# A nanobody against a Pseudomonas DUF1652 protein

The starting design is a nanobody (VHH) that lies against its target, a DUF1652 domain-containing protein from Pseudomonas, using CDR2, CDR3 and a patch of framework. Every structure here is computed, and each verdict on binding comes from assessing those models, with nothing measured.

Target: MFLSALELRNIIESSFLPRRCQCTLSPDMSMTVKVYADGETDQLDLVKTGIDAHQLNGCREINELIAVLRTDLQKHYTEPGHNQGLRKAF

Starting design: QVQLVESGGGLVQPGGSLRLSCAASGFTFSDNDMSWVRQAPGEGFEWVSSIFTNGMKLDGDSAKGRFTTSRDDAKNTLYLQMSNLQPEDTGVYYCATIQRLSDDRRKVSWGQGTQVTVSS

Backbone model:
């Protein structure tokens, strides 16, 4: 399966619903994923940069990336001091 | 402007099946990816599945092997066929779509939800 840049971005963003998510892809295939806090705020709960998107061309690879990102998001909520003022949804 | 109306929820016994529908209006349905999201009582929201305009489907862990997402672009309707339902599937099920307002701005539109209760 071959995915356009727009299709890949849409897939990643949809997997974090209902949280707002912005996925950007640079010309060198470096991807950045931003997952925002709940509500109408620009506060970020996760920023992952430097993701190599060359290998993201099928459901398996995309699901593996999503799993890593969800793990990183969960760590953000559980880190002491860094997460002061955030509510754990889980 | 965007309207999403879920239906088909109800009370079922464990192991049972339900088919949810989502009627969409106020946008070009065939140009938009569609998703299901659920919320169990007293818990946060969980992404269930998405179906994309290119025909691809992506399922969350809770949906794998049990739920099938489909769409009928002629009827502007999204479906979720749920099978082998368990009590932990109890919750309100919402359909959702992302409105991309600009390259760096997103707005999630979703409906009021339909209640699914799995109980003996």

Numbering runs sequentially along each chain, without an antibody scheme. The binder's CDR2 meets the target's N-terminal helix, with F52 on target I11 and S14. In CDR3, R100 and R106 form salt bridges with target E13, and D103 forms one with target R9. Framework residues V37, F45 and W110, with I98 and V108 of CDR3, gather around the target's L17–P18 loop.

All swaps are in the binder. Each variant is built on and compared with the incumbent, the best design so far, and its swaps carry forward only if it takes that place.

## The L17 loop and the helices facing CDR2

What happens with S35->D/A96->G, in CDR1 and CDR3?

Prediction: Binding is far weaker. Both original residues graze target L17, and S35 also lies near target S14. The variant has no reliable pose. Aspartate may be costly to bury beside a leucine, and glycine may loosen the base of CDR3.

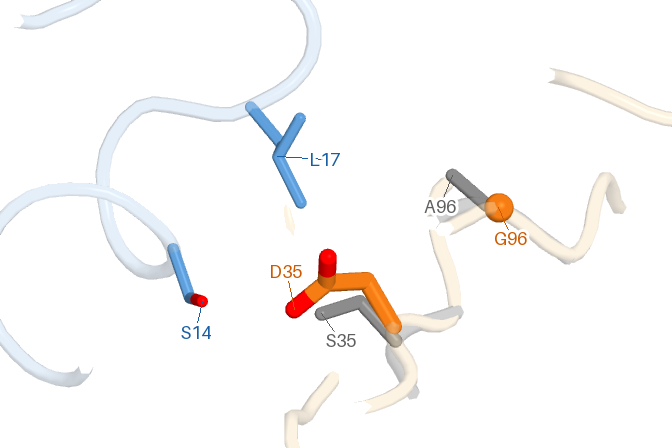
S35->D/A96->G overlaid on the earlier pose near target S14 and L17, with old side chains gray, new ones orange and target residues blue. Throughout, dashed lines are the polar contacts of just the one model drawn; only those that persist from model to model count as bonds in the text.

How does S35->V/L58->G fare?

Prediction: Affinity falls steeply. S35 only brushed the target, while L58 in CDR2 rested on target C59. No convincing complex emerges. Glycine gives up a hydrophobic side chain, though the branched valine could equally be a poor fit.

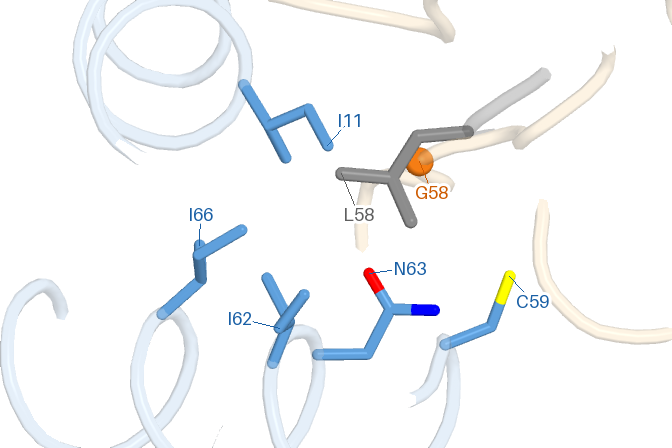
L58->G with target I11, C59, I62, N63 and I66.

And L58->D/D103->Y, across CDR2 and CDR3?

Prediction: Binding weakens greatly, and the model cannot settle on a pose. L58 touched target C59, while D103 had a salt bridge to target R9 and a backbone hydrogen bond to target Q22. The swaps put charge by a hydrophobic patch and remove it from an ion pair, and either could hurt.

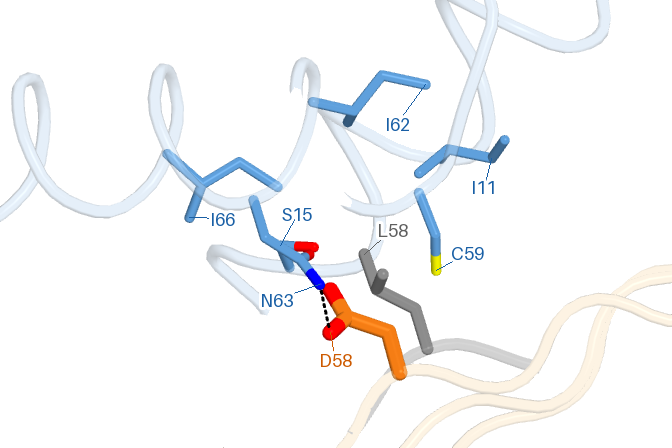
L58->D with target I11, C59, I62 and I66.

What about F52->Y/D59->A, both in CDR2?

Prediction: Affinity is about the same, so the starting design stays. Like F52, tyrosine lies on target I11, and it adds hydrogen bonds to that residue's backbone and to target S14. Position 59 still just reaches target N63. Binder N54 loses its hydrogen bond to target E7, so gains and losses may cancel.

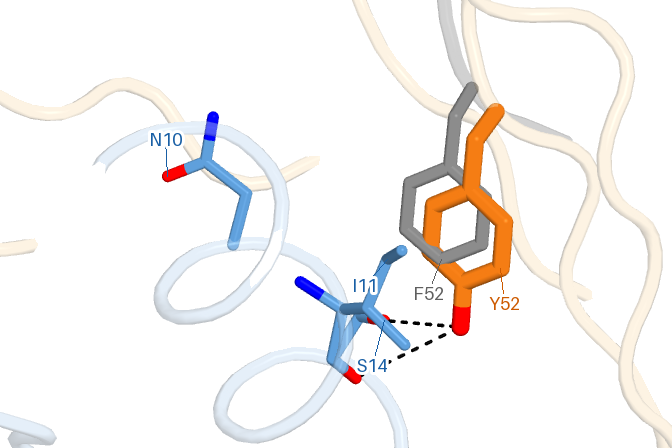
F52->Y with target N10, I11 and S14.

Where does F52->R/I98->P lead?

Prediction: To much weaker binding, with no dependable pose. F52 covered target I11 and S14, and I98 leaned on target E13 and L17. Arginine brings charge to a partly nonpolar surface, while proline may distort the CDR3 backbone.

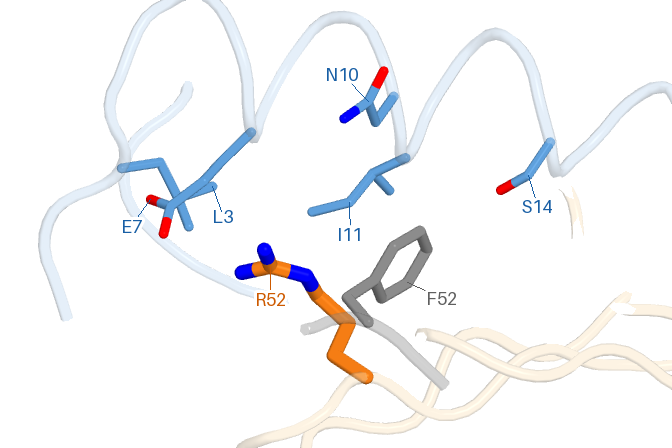
F52->R with target E7, N10, I11 and S14.

Does L58->V/D59->G make a difference?

Prediction: Affinity hardly moves, and the incumbent stands. V58 trades target C59 for I11, N63 and I66, and G59 turns a faint touch on target N63 into a backbone hydrogen bond. Binder V37, N54 and I98 each lose a contact. A smaller hydrophobic residue seems acceptable at 58, at least beside glycine.

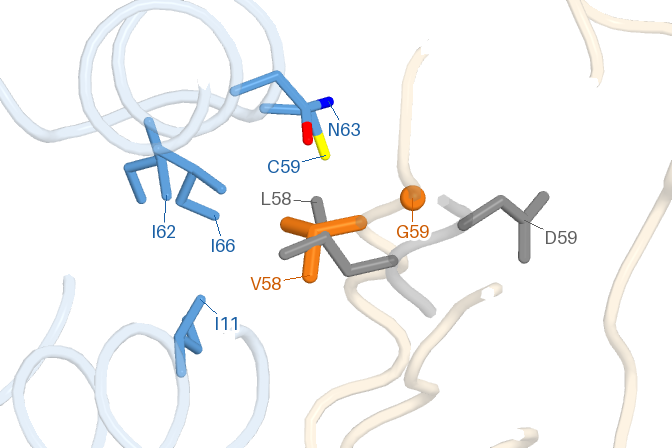
L58->V/D59->G with target I11, C59, N63 and I66.

What follows from F52->E/V108->P?

Prediction: Affinity falls. F52 sat on target I11 and S14, and V108 on target L17, but the variant cannot be placed with confidence. Glutamate might be repelled by nearby target E7, and proline might disturb the end of CDR3.

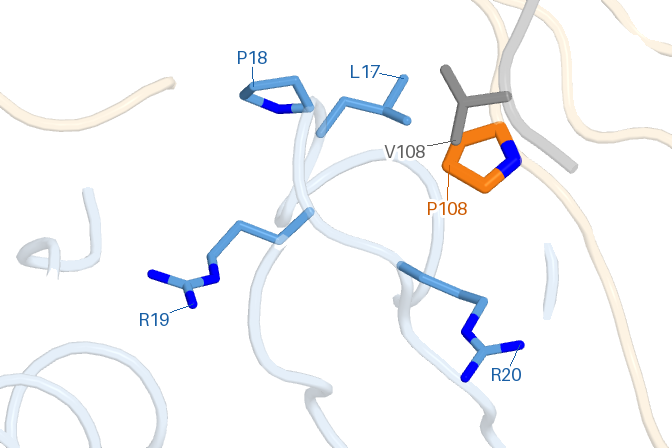
V108->P with target L17, P18, R19 and R20.

And at the same positions, F52->H/V108->T?

Prediction: Binding is stronger, and this variant becomes the incumbent. H52 shifts from target I11 and S14 to L3 and E7, while T108, similar in shape to valine, stays on target L17. Binder D33 now meets target I11, W47 meets target I66, and S50 hydrogen-bonds to target S14, although N54 leaves target E7. The smaller, polar ring may let its neighbours settle closer.

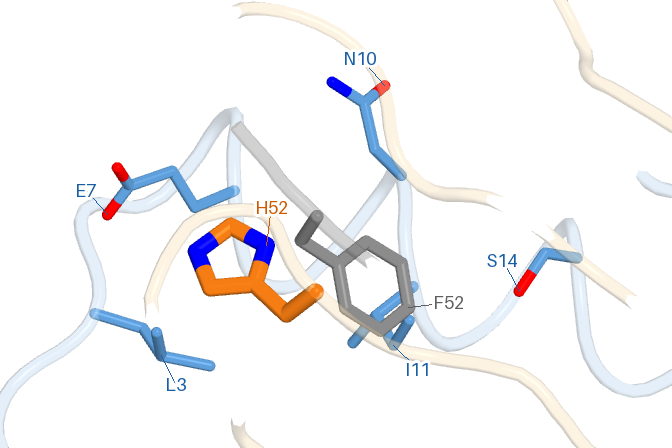
F52->H with target L3, E7, I11 and S14.

## Around target N10, I11 and S14

With H52 and T108 in place, what does S50->P/I98->M do?

Prediction: Affinity drops sharply, and no trustworthy pose remains. S50 in CDR2 hydrogen-bonded to target S14, which proline's side chain cannot do. I98 fitted against target S14 and L17, where the longer methionine may sit less well.

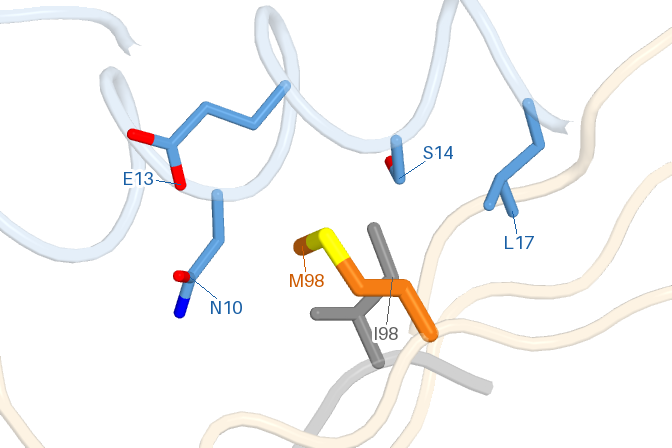
I98->M with target N10, E13, S14 and L17.

How about D33->N/I98->R, in CDR1 and CDR3?

Prediction: Binding is much weaker. D33 lay against target I11, and I98 against target S14 and L17. With the new pose uncertain, the likelier culprit is the long, charged arginine beside a leucine, but the milder asparagine swap cannot be cleared.

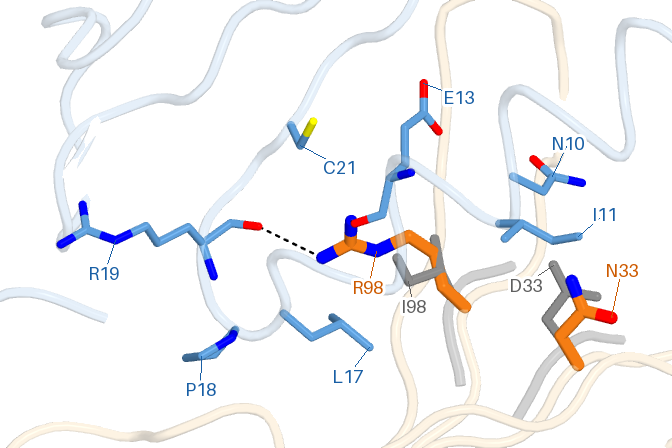
D33->N/I98->R with target N10, I11, E13 and L17.

What comes of H52->F/D103->S?

Prediction: Affinity falls. Phenylalanine returns from target L3 and E7 to I11 and S14, and the contacts that binder D33, W47 and S50 had gained disappear. Serine merely skims target R9, where D103 made a salt bridge. Both changes could contribute.

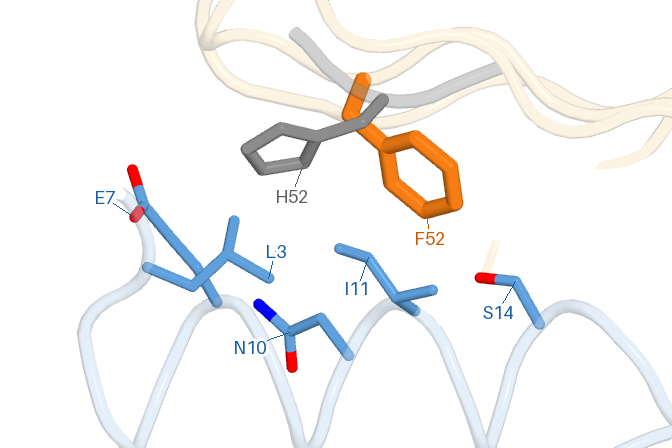
H52->F with target L3, E7, I11 and S14.

What of S50->K/L58->R, within CDR2?

Prediction: Binding weakens severely, leaving no credible pose. In the incumbent, S50 hydrogen-bonds to target S14, and L58 nestles against target I11, I62 and N63. Two long cations probably crowd this surface and are hard to bury there.

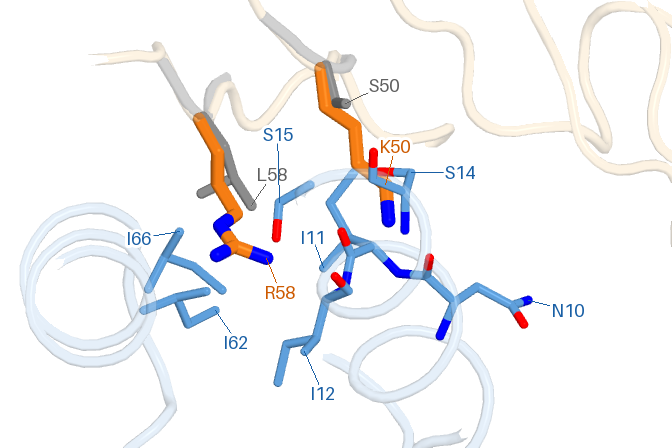
S50->K/L58->R overlaid on the earlier pose, with target I11, S14, I62 and I66.

## CDR3 and the R9–E13 face

How does the interface respond to H52->F/R100->P?

Prediction: Affinity falls a long way. R100 touched target L6, hydrogen-bonded to N10 and paired with E13, despite the like charge of target R9 nearby. Proline keeps no lasting contact. F52 again moves to target I11 and S14, with the same losses at binder D33, W47 and S50. The drop exceeds that of H52->F/D103->S, suggesting that P100 costs more than S103.

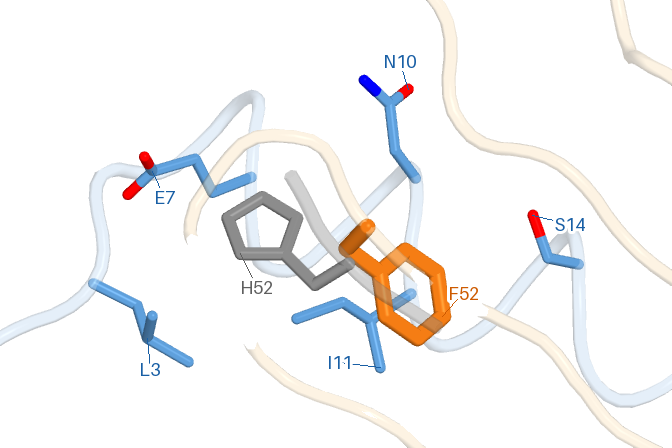
H52->F with target L3, E7, N10, I11 and S14.

What is the effect of L58->R/R100->L?

Prediction: Binding is far weaker, and the pose is unresolved. Leucine at 100 cannot reproduce arginine's polar bonds to target N10 and E13. Meanwhile, charge arrives where L58 met target I11, I62 and N63. Either mismatch might be enough.

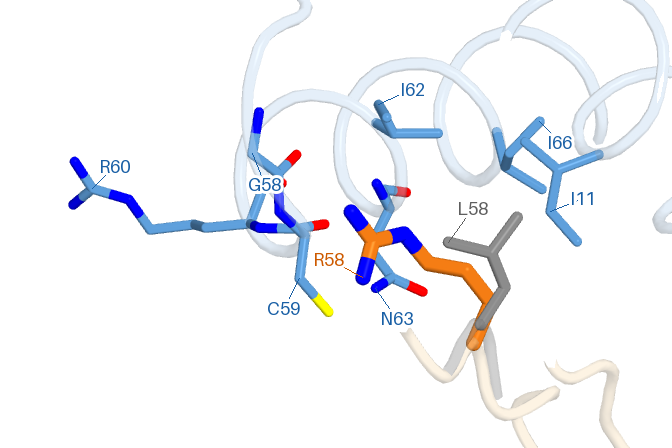
L58->R overlaid on the earlier pose, with target I11, I62, N63 and I66.

And R106->L/K107->H, side by side in CDR3?

Prediction: Affinity rises, and both swaps join the incumbent. R106 paired with target E13 but also stood close to the positive target R9. Leucine rests against E13 without that repulsion, which may outweigh the lost salt bridge. Binder D103 also gains a backbone hydrogen bond to target R9. Neither residue at 107 holds a steady contact, so any contribution there is probably indirect.

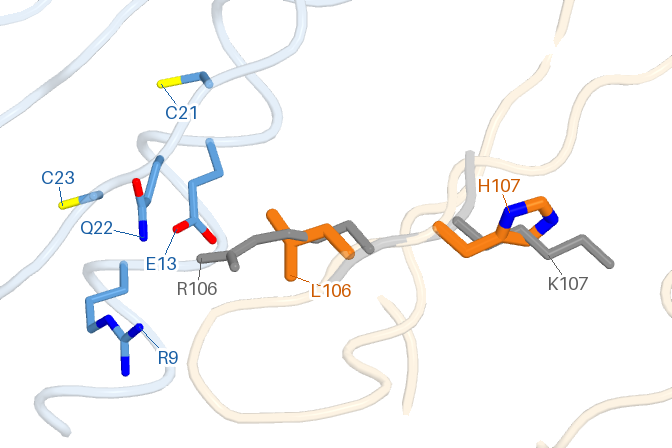
R106->L/K107->H with target R9, E13, C21 and Q22.

What does D33->S/R105->S bring?

Prediction: Stronger binding, making this the incumbent. Position 33 only grazes the target, at N10 and I11 before and at N10 and S14 after. R105 had no stable partner, and S105 just brushes target Q22. The larger change is next door, where binder D104 takes over the salt bridge to target R9 from D103 and gains a backbone hydrogen bond to target Q22. Removing another positive charge may help CDR3 settle here, though the two swaps cannot be separated.

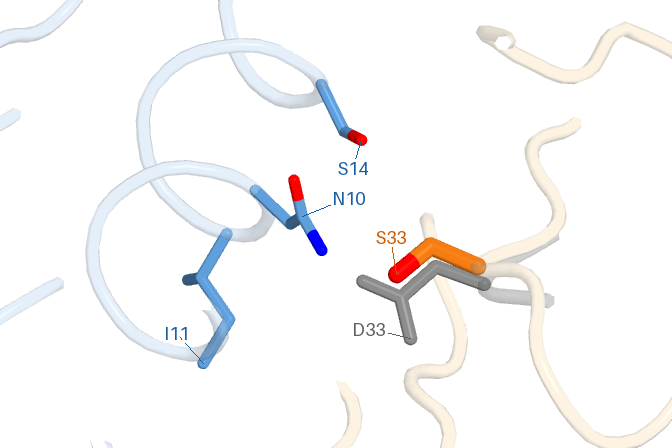
D33->S with target N10, I11 and S14.

## The L17–P18 loop and the I11 patch

How does K57->L/T108->M compare?

Prediction: Binding is weaker. Position 57 in CDR2 hardly reaches target C59 with either residue. T108 lightly touched target L17, whereas methionine lies on both L17 and P18. Binder V37 gains those two contacts too, but W110 loses target L17 and L106 loses target Q22. Methionine may displace its neighbours, though the contacts do not clearly explain the decline.

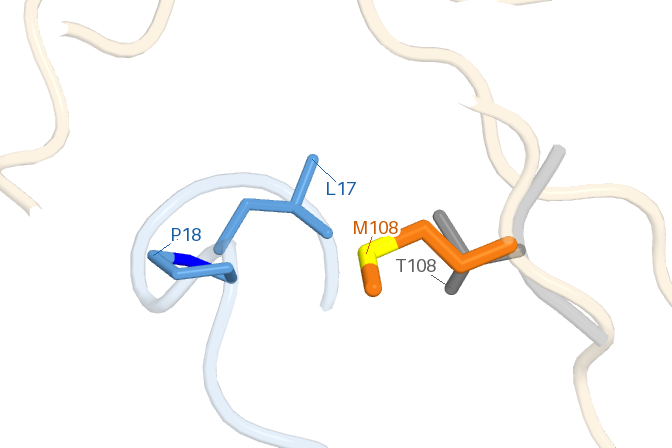
T108->M with target L17 and P18.

What happens with S50->D/L58->A?

Prediction: Affinity falls heavily, and no firm pose is found. S50 was by now only just touching target S14, and L58 rested on target I11. Aspartate may bury an unpaired charge, while alanine may be too short to cover the isoleucine.

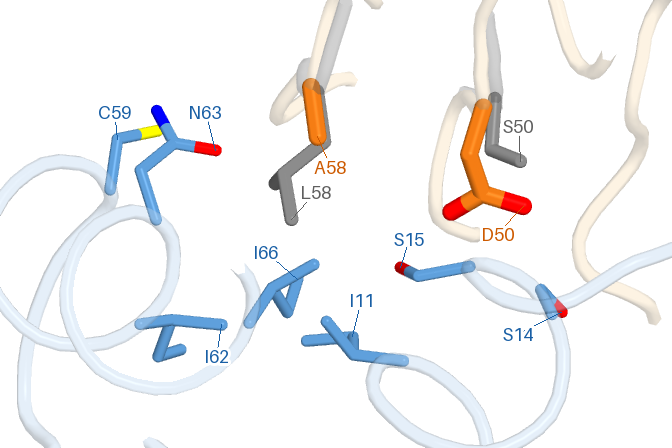
S50->D/L58->A overlaid on the earlier pose, with target I11, S14, I62 and I66.

And L58->F/A96->M?

Prediction: Binding is essentially unchanged, so the incumbent remains. F58 extends leucine's contact with target I11 to C59, I62 and N63. M96 settles on target L17 and P18, where alanine only skimmed L17. As in the M108 variant, binder W110 loses target L17 and L106 loses target Q22. The added bulk seems to redistribute contact without a net gain.

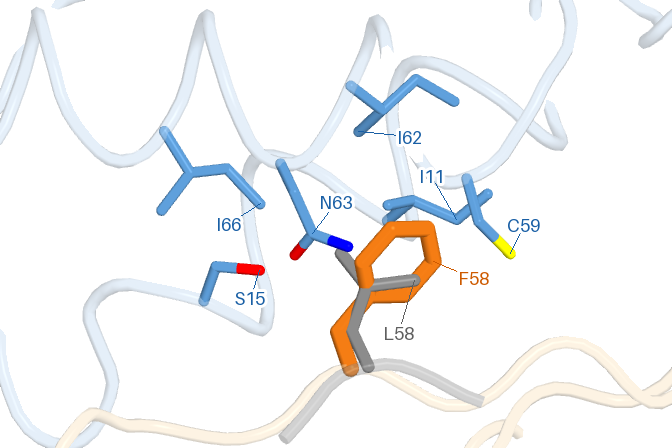
L58->F with target I11, C59, I62 and N63.

## What the target asks of a binder

The best design carries D33->S/F52->H/R105->S/R106->L/K107->H/V108->T. Its modelled interface is confident, and its predicted binding is far stronger than that of the starting design.

Final design: QVQLVESGGGLVQPGGSLRLSCAASGFTFSDNSMSWVRQAPGEGFEWVSSIHTNGMKLDGDSAKGRFTTSRDDAKNTLYLQMSNLQPEDTGVYYCATIQRLSDDSLHTSWGQGTQVTVSS

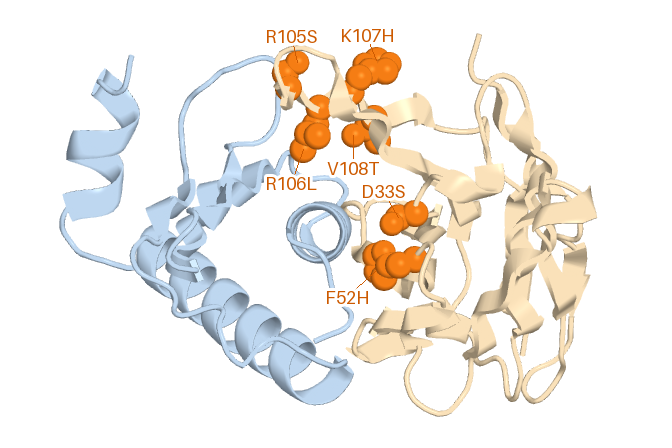
The whole final complex, with the target pale blue, the binder pale orange and side chains that differ from the start as orange spheres.

Swaps always came in pairs, so preferences at single positions are inferences. The predictions favor hydrophobic cover for the target's L17–P18 loop, supplied by binder F45, W47, I98 and W110. Near target I11 and C59, they favor H52, which ends up on I11, together with M56 and a hydrophobic residue at 58. Leucine serves there, and variants with valine or phenylalanine hold level.

On the charged face, the predictions favor R100 reaching target N10 and E13, and an aspartate, finally D104, paired with target R9. Uncharged residues seem to suit 105 and 106, with L106 lying on target E13 and Q22. Small side chains appear best at 35 and 50, and threonine fits at 108.

Predicted affinity falls in variants with charge at 35, 50, 58 or 98, arginine or glutamate at 52, glycine or alanine at 58, or proline at 50, 98, 100 or 108. Extra bulk beside target L17 brings no predicted gain, even when it adds contact.